# Designing a nanobody against a nucleoside deaminase

The target is a nucleoside deaminase from Paraburkholderia sediminicola.

Target sequence: MTLDIATEPSQLGERDMALLRAAIALADESRRNGHHPFAAIVADEHGNVVASAGNNSMPPEGDPTQHAELVAAAKAARLLTPEALAKCTLFTSAEPCCMCAGAIYWCNIGRVVYALSEHRLLGLTGDHAENPTFSLPCREVFVRGQRHIDVVGPLLEDEAAGSHLGFWS

Starting nanobody, numbered sequentially along the chain: QVQLVESGGGLVQPRGSLRLSCAASGFISDFVMVSWYRQAPGKEREMVSTIIISTGAANYSDSVKGRFTISRDNAKNTVYLHMNSLKPEDTAVYYCNAIGIGFNPWGQGTQVTVSS

This is the structural model for those sequences.
């Protein structure tokens, strides 16, 4: 076993792994465009991509709430019914912060797959002023809600960390 | 809007080969990933292969590993699926999909039929 099946007990199919890798690649592209290296993809129950987003947290074009997960979830919510959204998966390059977890919950998305853990991310960002993390896991946010949200991660952490190398220093 | 157009499908005998093309109306380097999916009648669409455009890194479903090869030609803004050792169960409509920031176009599909 190598990178594809690290330590996660539940295994993703080939389709889900491909979409998680796409989110990681989008995070690299977000960085190349001058944004923070984060990205998210929402896919429906059949694997069709409904929405994607990079980070857009810097003014004047964006604002601090426009994290990749929030923007992607909001885009999907404008396109699909709550019933369809409940069958969607949000793939994200990094563990959602508590704000994004709230957005995912309110957008009725039923499943989250994330790559880089917030713990590992904090080790990369340190005390950088542009990323003052909450250290509140999305799982703790979701268990306070009134519906179940499936959470899978961390996965592919070394690969996902690559987008952040040299960015926060 | 960037459009994707598949071509190269057709009727082929078992153990035959085909090359599918997915041509983009814009620069393929604007995408981070291009993927081939297929859907046989009465079945769910399934992933066949993916390629990361910047690195050329490819991934394949177990059902096609060793038989299919995905590649890209950035100068032609095209992604290819080279299909070898074709089997009747490869019969499907093949779709390409691309993923970029804020856009994820699909092609209209191209039919591949493998018969004896």
């Amino acid at each position: 076993m190598t990178l594809d099946i690290a330590t996660e007990p539940s295994q993703l199919g080939e389709r889900d792994m491909a979409l998680l890798r796409a989110a990681i690649a989008l995070a690299d592209e977000s960085r190349r465009n001058g944004h923070h290296p984060f990205a998210a993809i929402v896919a429906d129950e059949h694997g069709n991509v409904v929405a994607s987003a990079g980070n857009n947290s810097m003014p004047p074009e964006g604002d601090p709430t426009q994290h990749a997960e929030l923007v992607a979830a909001a885009k999907a919510a404008r396109l699909l019914t709550p019933e369809a959204l409940a069958k969607c998966t949000l793939f994200t390059s990094a563990e959602p912060c508590c704000m994004c977890a709230g957005a995912i919950y309110w957008c009725n998305i039923g499943r989250v797959v994330y790559a880089l853990s917030e713990h590992r991310l904090l080790g990369l960002t340190g005390d950088h002023a542009e990323n003052p993390t909450f250290s509140l896991p999305c799982r703790e946010v979701f268990v306070r809600g009134q519906r179940h949200i499936d959470v899978v991660g961390p996965l592919l952490e070394d690969e996902a960390a690559g987008s952040h190398l040299g960015f926060w220093s | 809007q960037v459009q994707l157009v598949e071509s190269g499908g057709g009727l082929v005998q078992p153990r035959g080969s085909l090359r599918l093309s997915c041509a983009a109306s814009g620069f393929i380097s604007d995408f981070v990933m291009v993927s081939w999916y297929r859907q046989a009648p009465g079945k769910e669409r399934e992933m066949v292969s993916t390629i990361i455009i910047s690195t050329g890194a490819a991934n394949y479903s177990d059902s096609v590993k060793g038989r299919f090869t995905i590649s890209r030609d950035n100068a032609k803004n095209t992604v290819y699926l080279h299909m070898n050792s074709l089997k009747p169960e490869d019969t499907a409509v093949y779709y390409c999909n691309a993923i970029g920031i804020g856009f994820n176009p699909w092609g209209q599909g191209t039919q591949v039929t493998v018969s004896s």

All structures and binding effects described here come from computation, not measurement.

## CDR1, CDR3 and the target helix around L26

Trial 1. Do the binder substitutions V32L and G102Y leave binding unchanged?

Prediction: No, binding drops sharply. In the starting design, V32 in CDR1 rests against the target's A25, L26 and E29, while G102 in CDR3 makes a backbone hydrogen bond to target S52. The variant cannot be placed reliably on the target. Both side chains grow, so crowding is plausible, but neither can be singled out. The starting design remains the template, the best design so far, on which each trial builds.

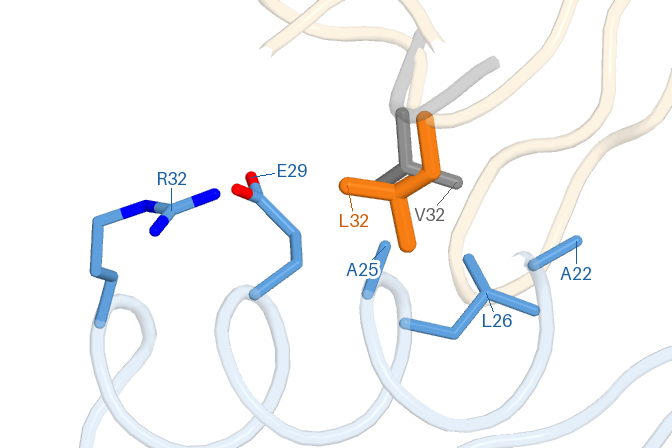
V32L near target A25, L26 and E29, with the old side chain in gray, the new one in orange and target residues in blue. Each close-up shows one of several predicted models, with close polar atoms joined by dashes; some don't hold up in repeat predictions, and the text doesn't count them.

Trial 2. Would I99T help or hurt the interaction with the target?

Prediction: Neither, really. I99 in CDR3 sits against a hydrophobic patch formed by target L26, I41 and V49, which the smaller, more polar threonine only grazes. Meanwhile, binder I52 gains contact with target A22, and binder N59 with target A18, perhaps offsetting the loss. The template keeps I99.

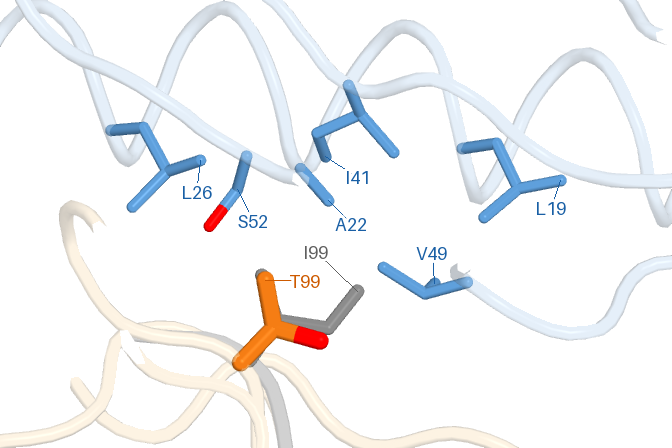
I99T with target L26, I41 and V49.

Trial 3. Does the variant with V32W and M33V lose affinity for the target?

Prediction: Yes, a great deal. These CDR1 neighbors normally lie on the target helix, with M33 against target A22, but the variant finds no convincing binding position. Tryptophan may be too large, or valine too short to replace methionine. Neither is kept.

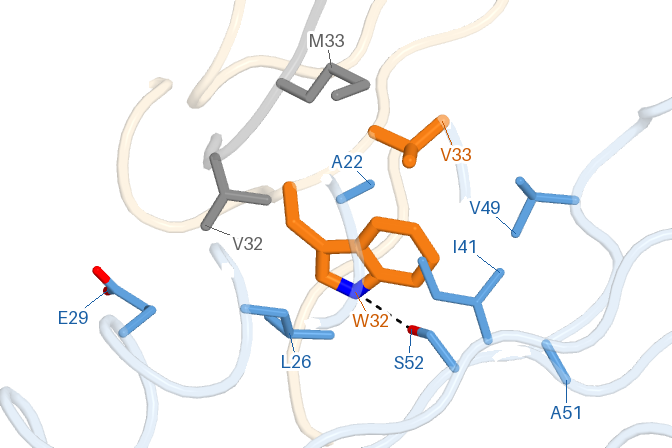
V32W and M33V near target A22, L26 and E29.

Trial 4. Do V32W and G100F make this nanobody a better binder?

Prediction: No, a much worse one. In the template, G100 in CDR3 hydrogen-bonds through its backbone to target S52. With both aromatic rings added, the binding position is again uncertain, and the pair is discarded. Every variant that enlarges binder V32 fares badly, suggesting limited room against the helix, although that change is never tested alone.

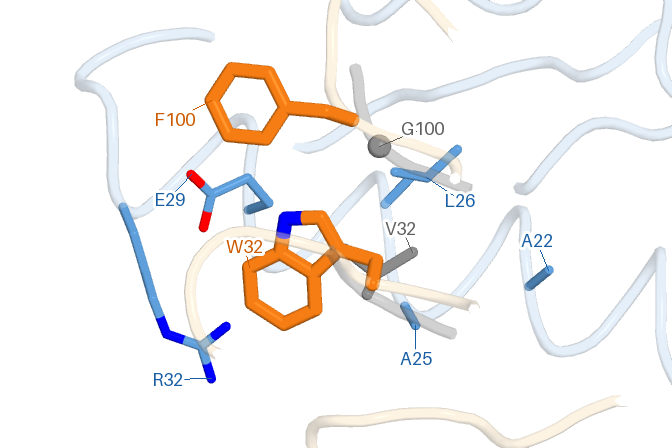
The V32W and G100F variant near target A25, L26 and E29.

Trial 5. Does I101Y leave binding unchanged?

Prediction: Yes, essentially unchanged. I101 in CDR3 contacts target L26, E29 and S30. Tyrosine keeps these partners, reaches target N33, H35 and G54, and hydrogen-bonds to target S30 and the backbone of N55. Binder M47 also gains contact with target L19, but binder G100 loses its hydrogen bond to target S52. That loss may cancel the benefit of a broader footprint. I101 stays.

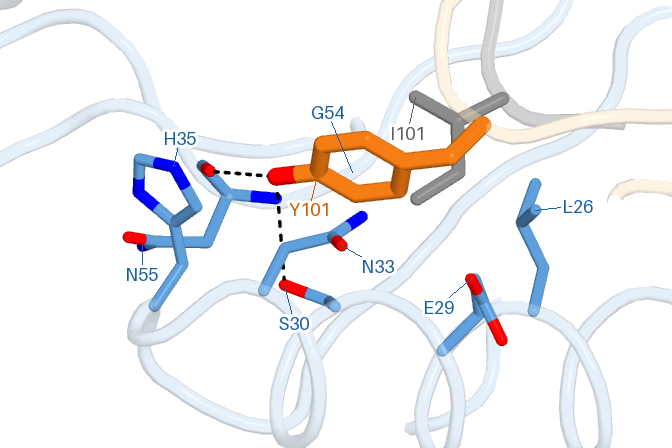
I101Y with target L26, E29, S30, N33, H35, G54 and N55.

## CDR2 and the target helix from E14 to A25

Trial 6. Would T50K help or hurt the interaction?

Prediction: Hurt, badly. T50 in CDR2 only brushes target A18, yet with lysine there, no dependable complex emerges. A long, charged side chain may have neither room nor a suitable partner beside that small nonpolar residue. The template keeps T50.

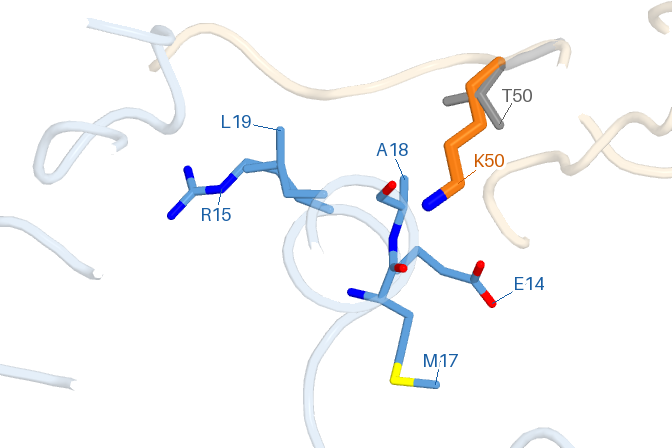
T50K, laid onto the template's pose, near target E14, R15, A18 and L19.

Trial 7. Does the variant with I52Y and F103R lose affinity?

Prediction: Yes, the loss is large. In CDR2, tyrosine turns I52's faint contact with target A25 into firmer packing. In CDR3, arginine skims target S52 just as F103 does. These contacts do not explain the decline, and neither substitution is carried forward.

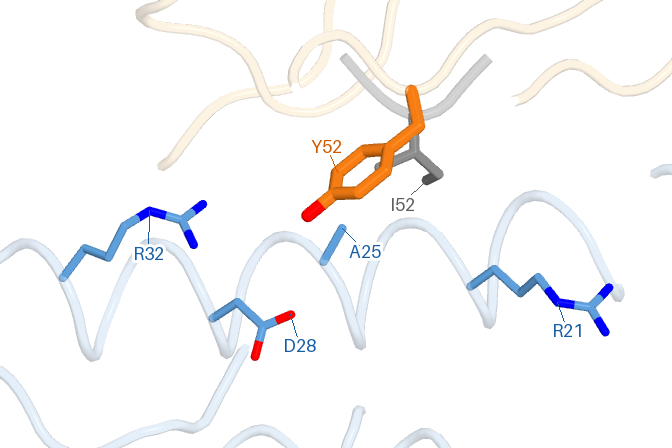
I52Y with target R21, A25, D28 and R32.

Trial 8. Do N59I and F103I make a better binder?

Prediction: No, a worse one. N59 in CDR2 hardly reaches target E14, whereas isoleucine lies against target A18 and R21. Binder D62 gains packing and a backbone hydrogen bond with target E14, while I103 loses phenylalanine's light touch on target S52. Keeping the acidic D62 against E14 could be costly, but the cause is unresolved. The template stands.

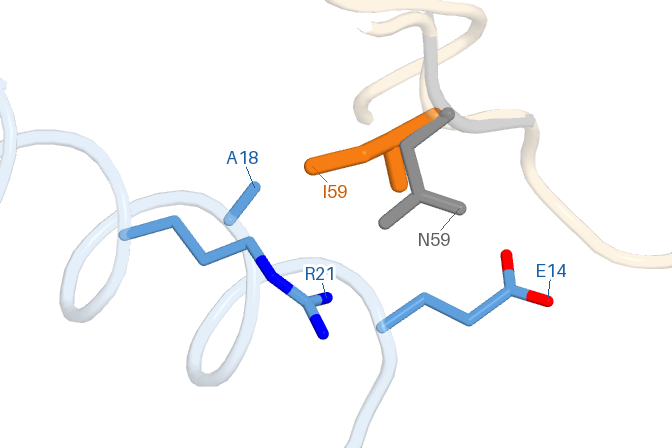
N59I with target E14, A18 and R21.

## CDR3 between the target's helix and strand

Trial 9. Does I101H leave binding unchanged?

Prediction: No, binding goes down. Isoleucine's packing on target L26, E29 and S30 gives way to glancing contacts with target L26, E29, N33 and G54. Binder I99 also loses its hold on target L26. Since tyrosine is tolerated here, the problem is probably not the ring itself, but that the smaller, more polar histidine covers this surface poorly. I101 is retained.

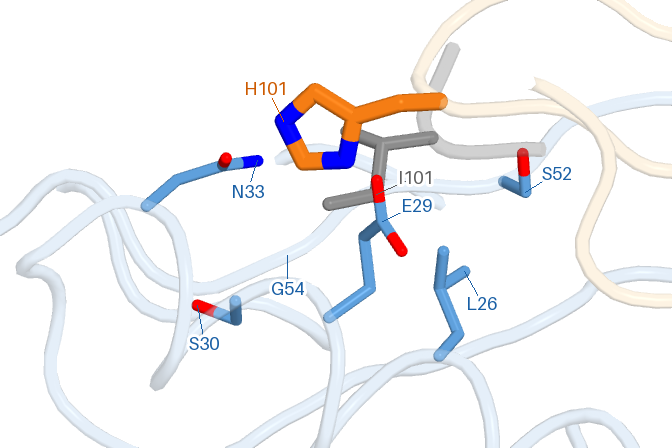
I101H with target L26, E29, S30, N33 and G54.

Trial 10. Would G100L help or hurt the interaction?

Prediction: Help. Leucine keeps glycine's backbone hydrogen bond to target S52 and adds no clear contact of its own. The gains appear elsewhere, as binder M47 settles against target L19 and binder I52 against target A25. Replacing a flexible glycine may steady CDR3 and seat the whole nanobody better. G100L enters the template.

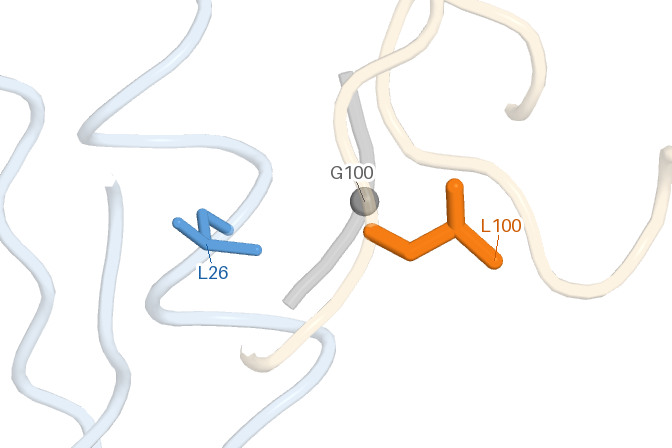
G100L beside target L26.

Trial 11. Does the variant with I52P and L100M lose affinity?

Prediction: Yes, affinity is lost. Binder I52 now rests on target A22 and A25, and proline makes no lasting contact in its place. M100 preserves the backbone bond to target S52, while binder V32 gains target A22 but loses target E29. Lost CDR2 packing is a likely cause, though methionine may contribute. I52 and L100 stay.

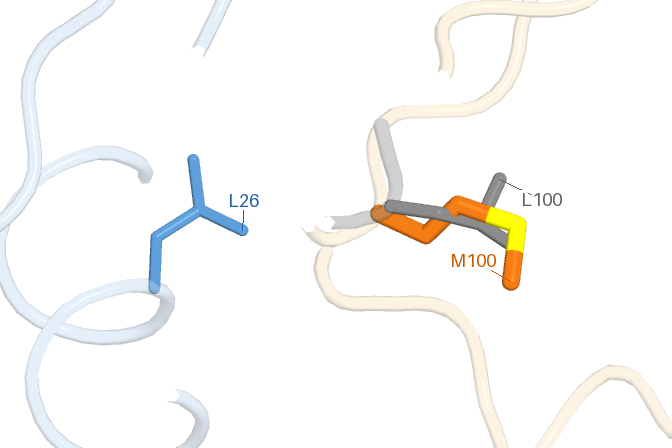
L100M beside target L26.

Trial 12. Does G102L make a better binder?

Prediction: No, a far worse one. In the current template, G102 lies only loosely against target S52 and K75. Leucine gains a backbone hydrogen bond to K75, but binder M47 loses contact with target L19. A bulky nonpolar group may suit this polar spot poorly and shift the binder, which would also fit the earlier variant containing G102Y. The substitution is dropped.

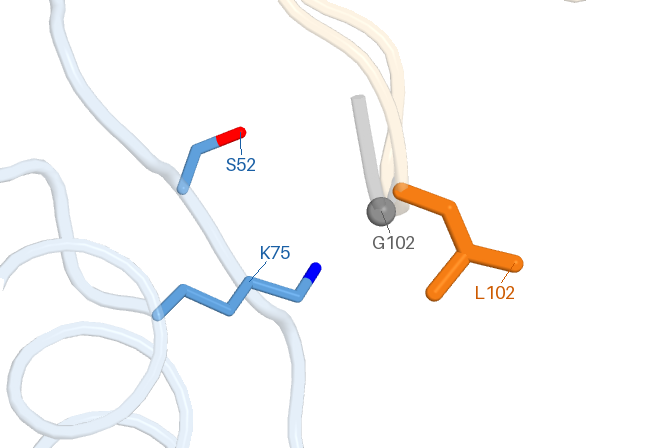
G102L with target S52 and K75.

## The interface around target R21

Trial 13. Do S29E and N59Q leave binding unchanged?

Prediction: No, binding falls steeply. S29 in CDR1 just grazes target R32, and glutamate forms no stable contact despite the complementary charge. Binder N59, now against target A18, becomes a glutamine that contacts and hydrogen-bonds to target R21. Binder D62 gains a backbone hydrogen bond to target E14, but binder K65 loses its salt bridge to that residue. Losing this charge pair may outweigh the new bonds. Neither substitution is kept.

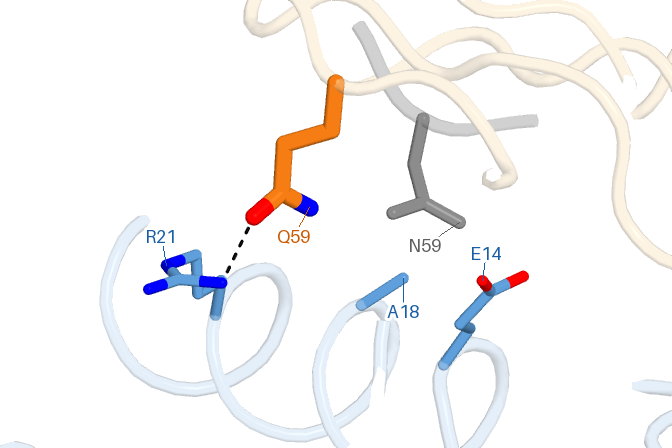
N59Q with target E14, A18 and R21.

Trial 14. Would A57R help or hurt the interaction?

Prediction: Help. A57 in CDR2 has no steady contact with the target, whereas arginine reaches target R21 and lies against it. This brings two positive charges close together, but arginines can stack their flat ends and touch along their hydrocarbon stems. The added packing apparently outweighs the repulsion. A57R joins G100L in the template.

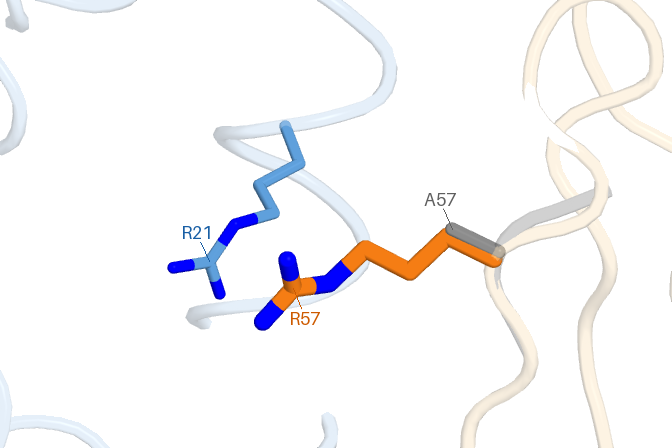
A57R with target R21.

## CDR3 along the target strand and K75

Trial 15. Does the variant with G102D and N104T lose affinity?

Prediction: No, it gains affinity. Where glycine makes only light contact, D102 forms a salt bridge with target K75 and backbone hydrogen bonds to target S52 and K75. N104 in CDR3 touches target V49 and hydrogen-bonds to S52, while threonine gives up that bonding to lie along target V49, A51 and S52. Binder L100 bonds to target S52 through its backbone, and binder I101 trades target E29 for G54. Charge pairing and a closer fit to the strand could both help, and their shares cannot be separated. Both substitutions enter the template.

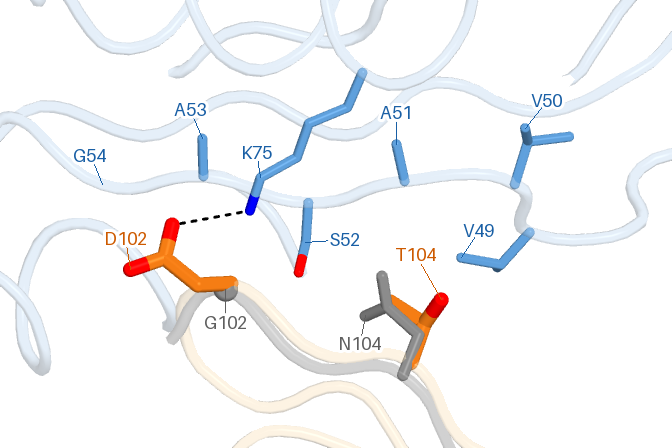
G102D and N104T with target V49, A51, S52 and K75.

Trial 16. Do D102W and T104Q make a better binder?

Prediction: No, a much worse one. Tryptophan lies against target A53 and G54 and keeps the backbone bond to target K75, but loses the salt bridge and the backbone bond to target S52. Glutamine retains threonine's packing and adds a hydrogen bond to target S52, while binder I52 slips off target A25. The result fits a dislike of bulky, uncharged side chains at binder position 102, although T104Q may share responsibility. D102 and T104 remain.

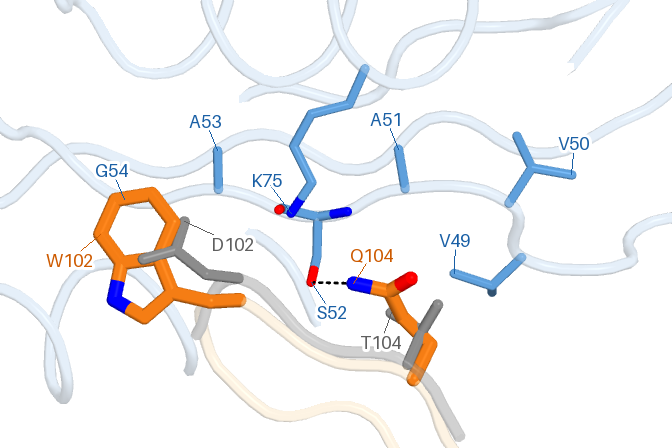
D102W and T104Q with target V49, A51, S52, A53, G54 and K75.

Trial 17. Does F103L leave binding unchanged?

Prediction: Yes, about the same. Phenylalanine and leucine both only skim target S52, so the aromatic ring seems dispensable. This does not mean that any residue will do, since the variants with arginine or isoleucine here fare worse, each alongside another substitution. The template keeps F103.

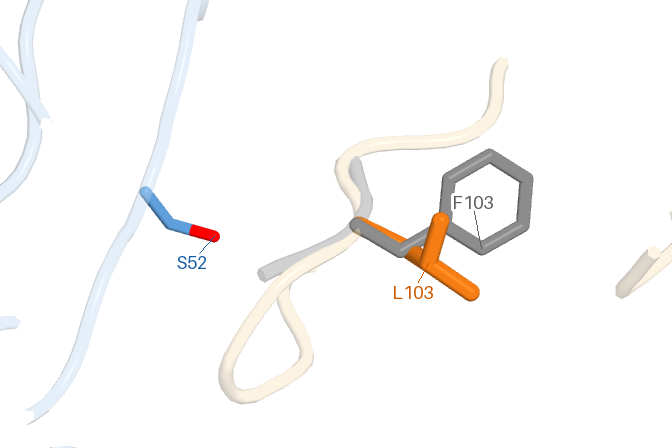
F103L beside target S52.

## What this target wants from a binder

The best design overall carries A57R, G100L, G102D and N104T. It is predicted to bind far better than the starting nanobody, and its modelled interface is confident.

Final sequence: QVQLVESGGGLVQPRGSLRLSCAASGFISDFVMVSWYRQAPGKEREMVSTIIISTGRANYSDSVKGRFTISRDNAKNTVYLHMNSLKPEDTAVYYCNAILIDFTPWGQGTQVTVSS

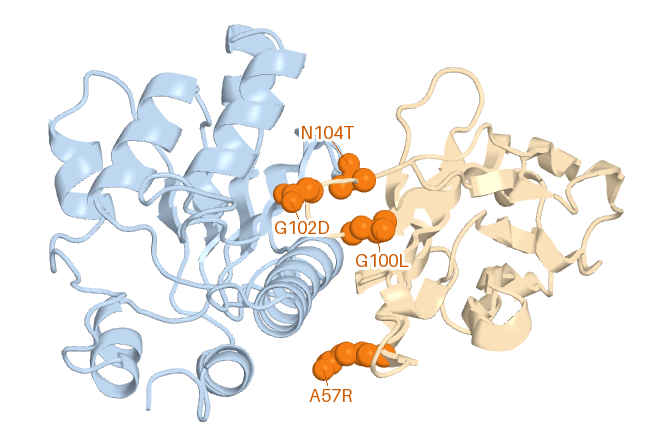
The final complex, with the target in pale blue, the binder in pale orange and the side chains that differ from the start as orange spheres.

Against the target helix, the predictions favor nonpolar side chains of moderate size. Binder V32, M33 and I52 cover target A22, A25, L26 and E29, while I99 and I101 meet target L26 from CDR3. Threonine is tolerated at binder position 99 and tyrosine at 101, without a predicted gain. At the edge, an arginine at binder position 57 is favored for reaching target R21.

Along the target strand, the predictions favor a CDR3 that hydrogen-bonds to S52 through its backbone. Leucine is preferred to glycine at binder position 100, and a short acidic residue at 102, facing target K75, works well together with a compact threonine at 104.

The binder's framework also carries part of the modelled interface. Y37, E44, R45 and W106 engage the target loop from H46 to V49, M47 lies on target R15 and L19, and K65 pairs with target E14. These residues are never substituted, so their individual importance is untested.

The predictions argue against lysine at binder position 50, histidine at 101 and bulky, uncharged residues at 102. Less firmly, because the evidence comes from paired substitutions, they discourage enlarging V32 or replacing I52 or N59. New contacts alone are a poor guide, so each should be weighed against the packing and charge pairs that it disturbs elsewhere.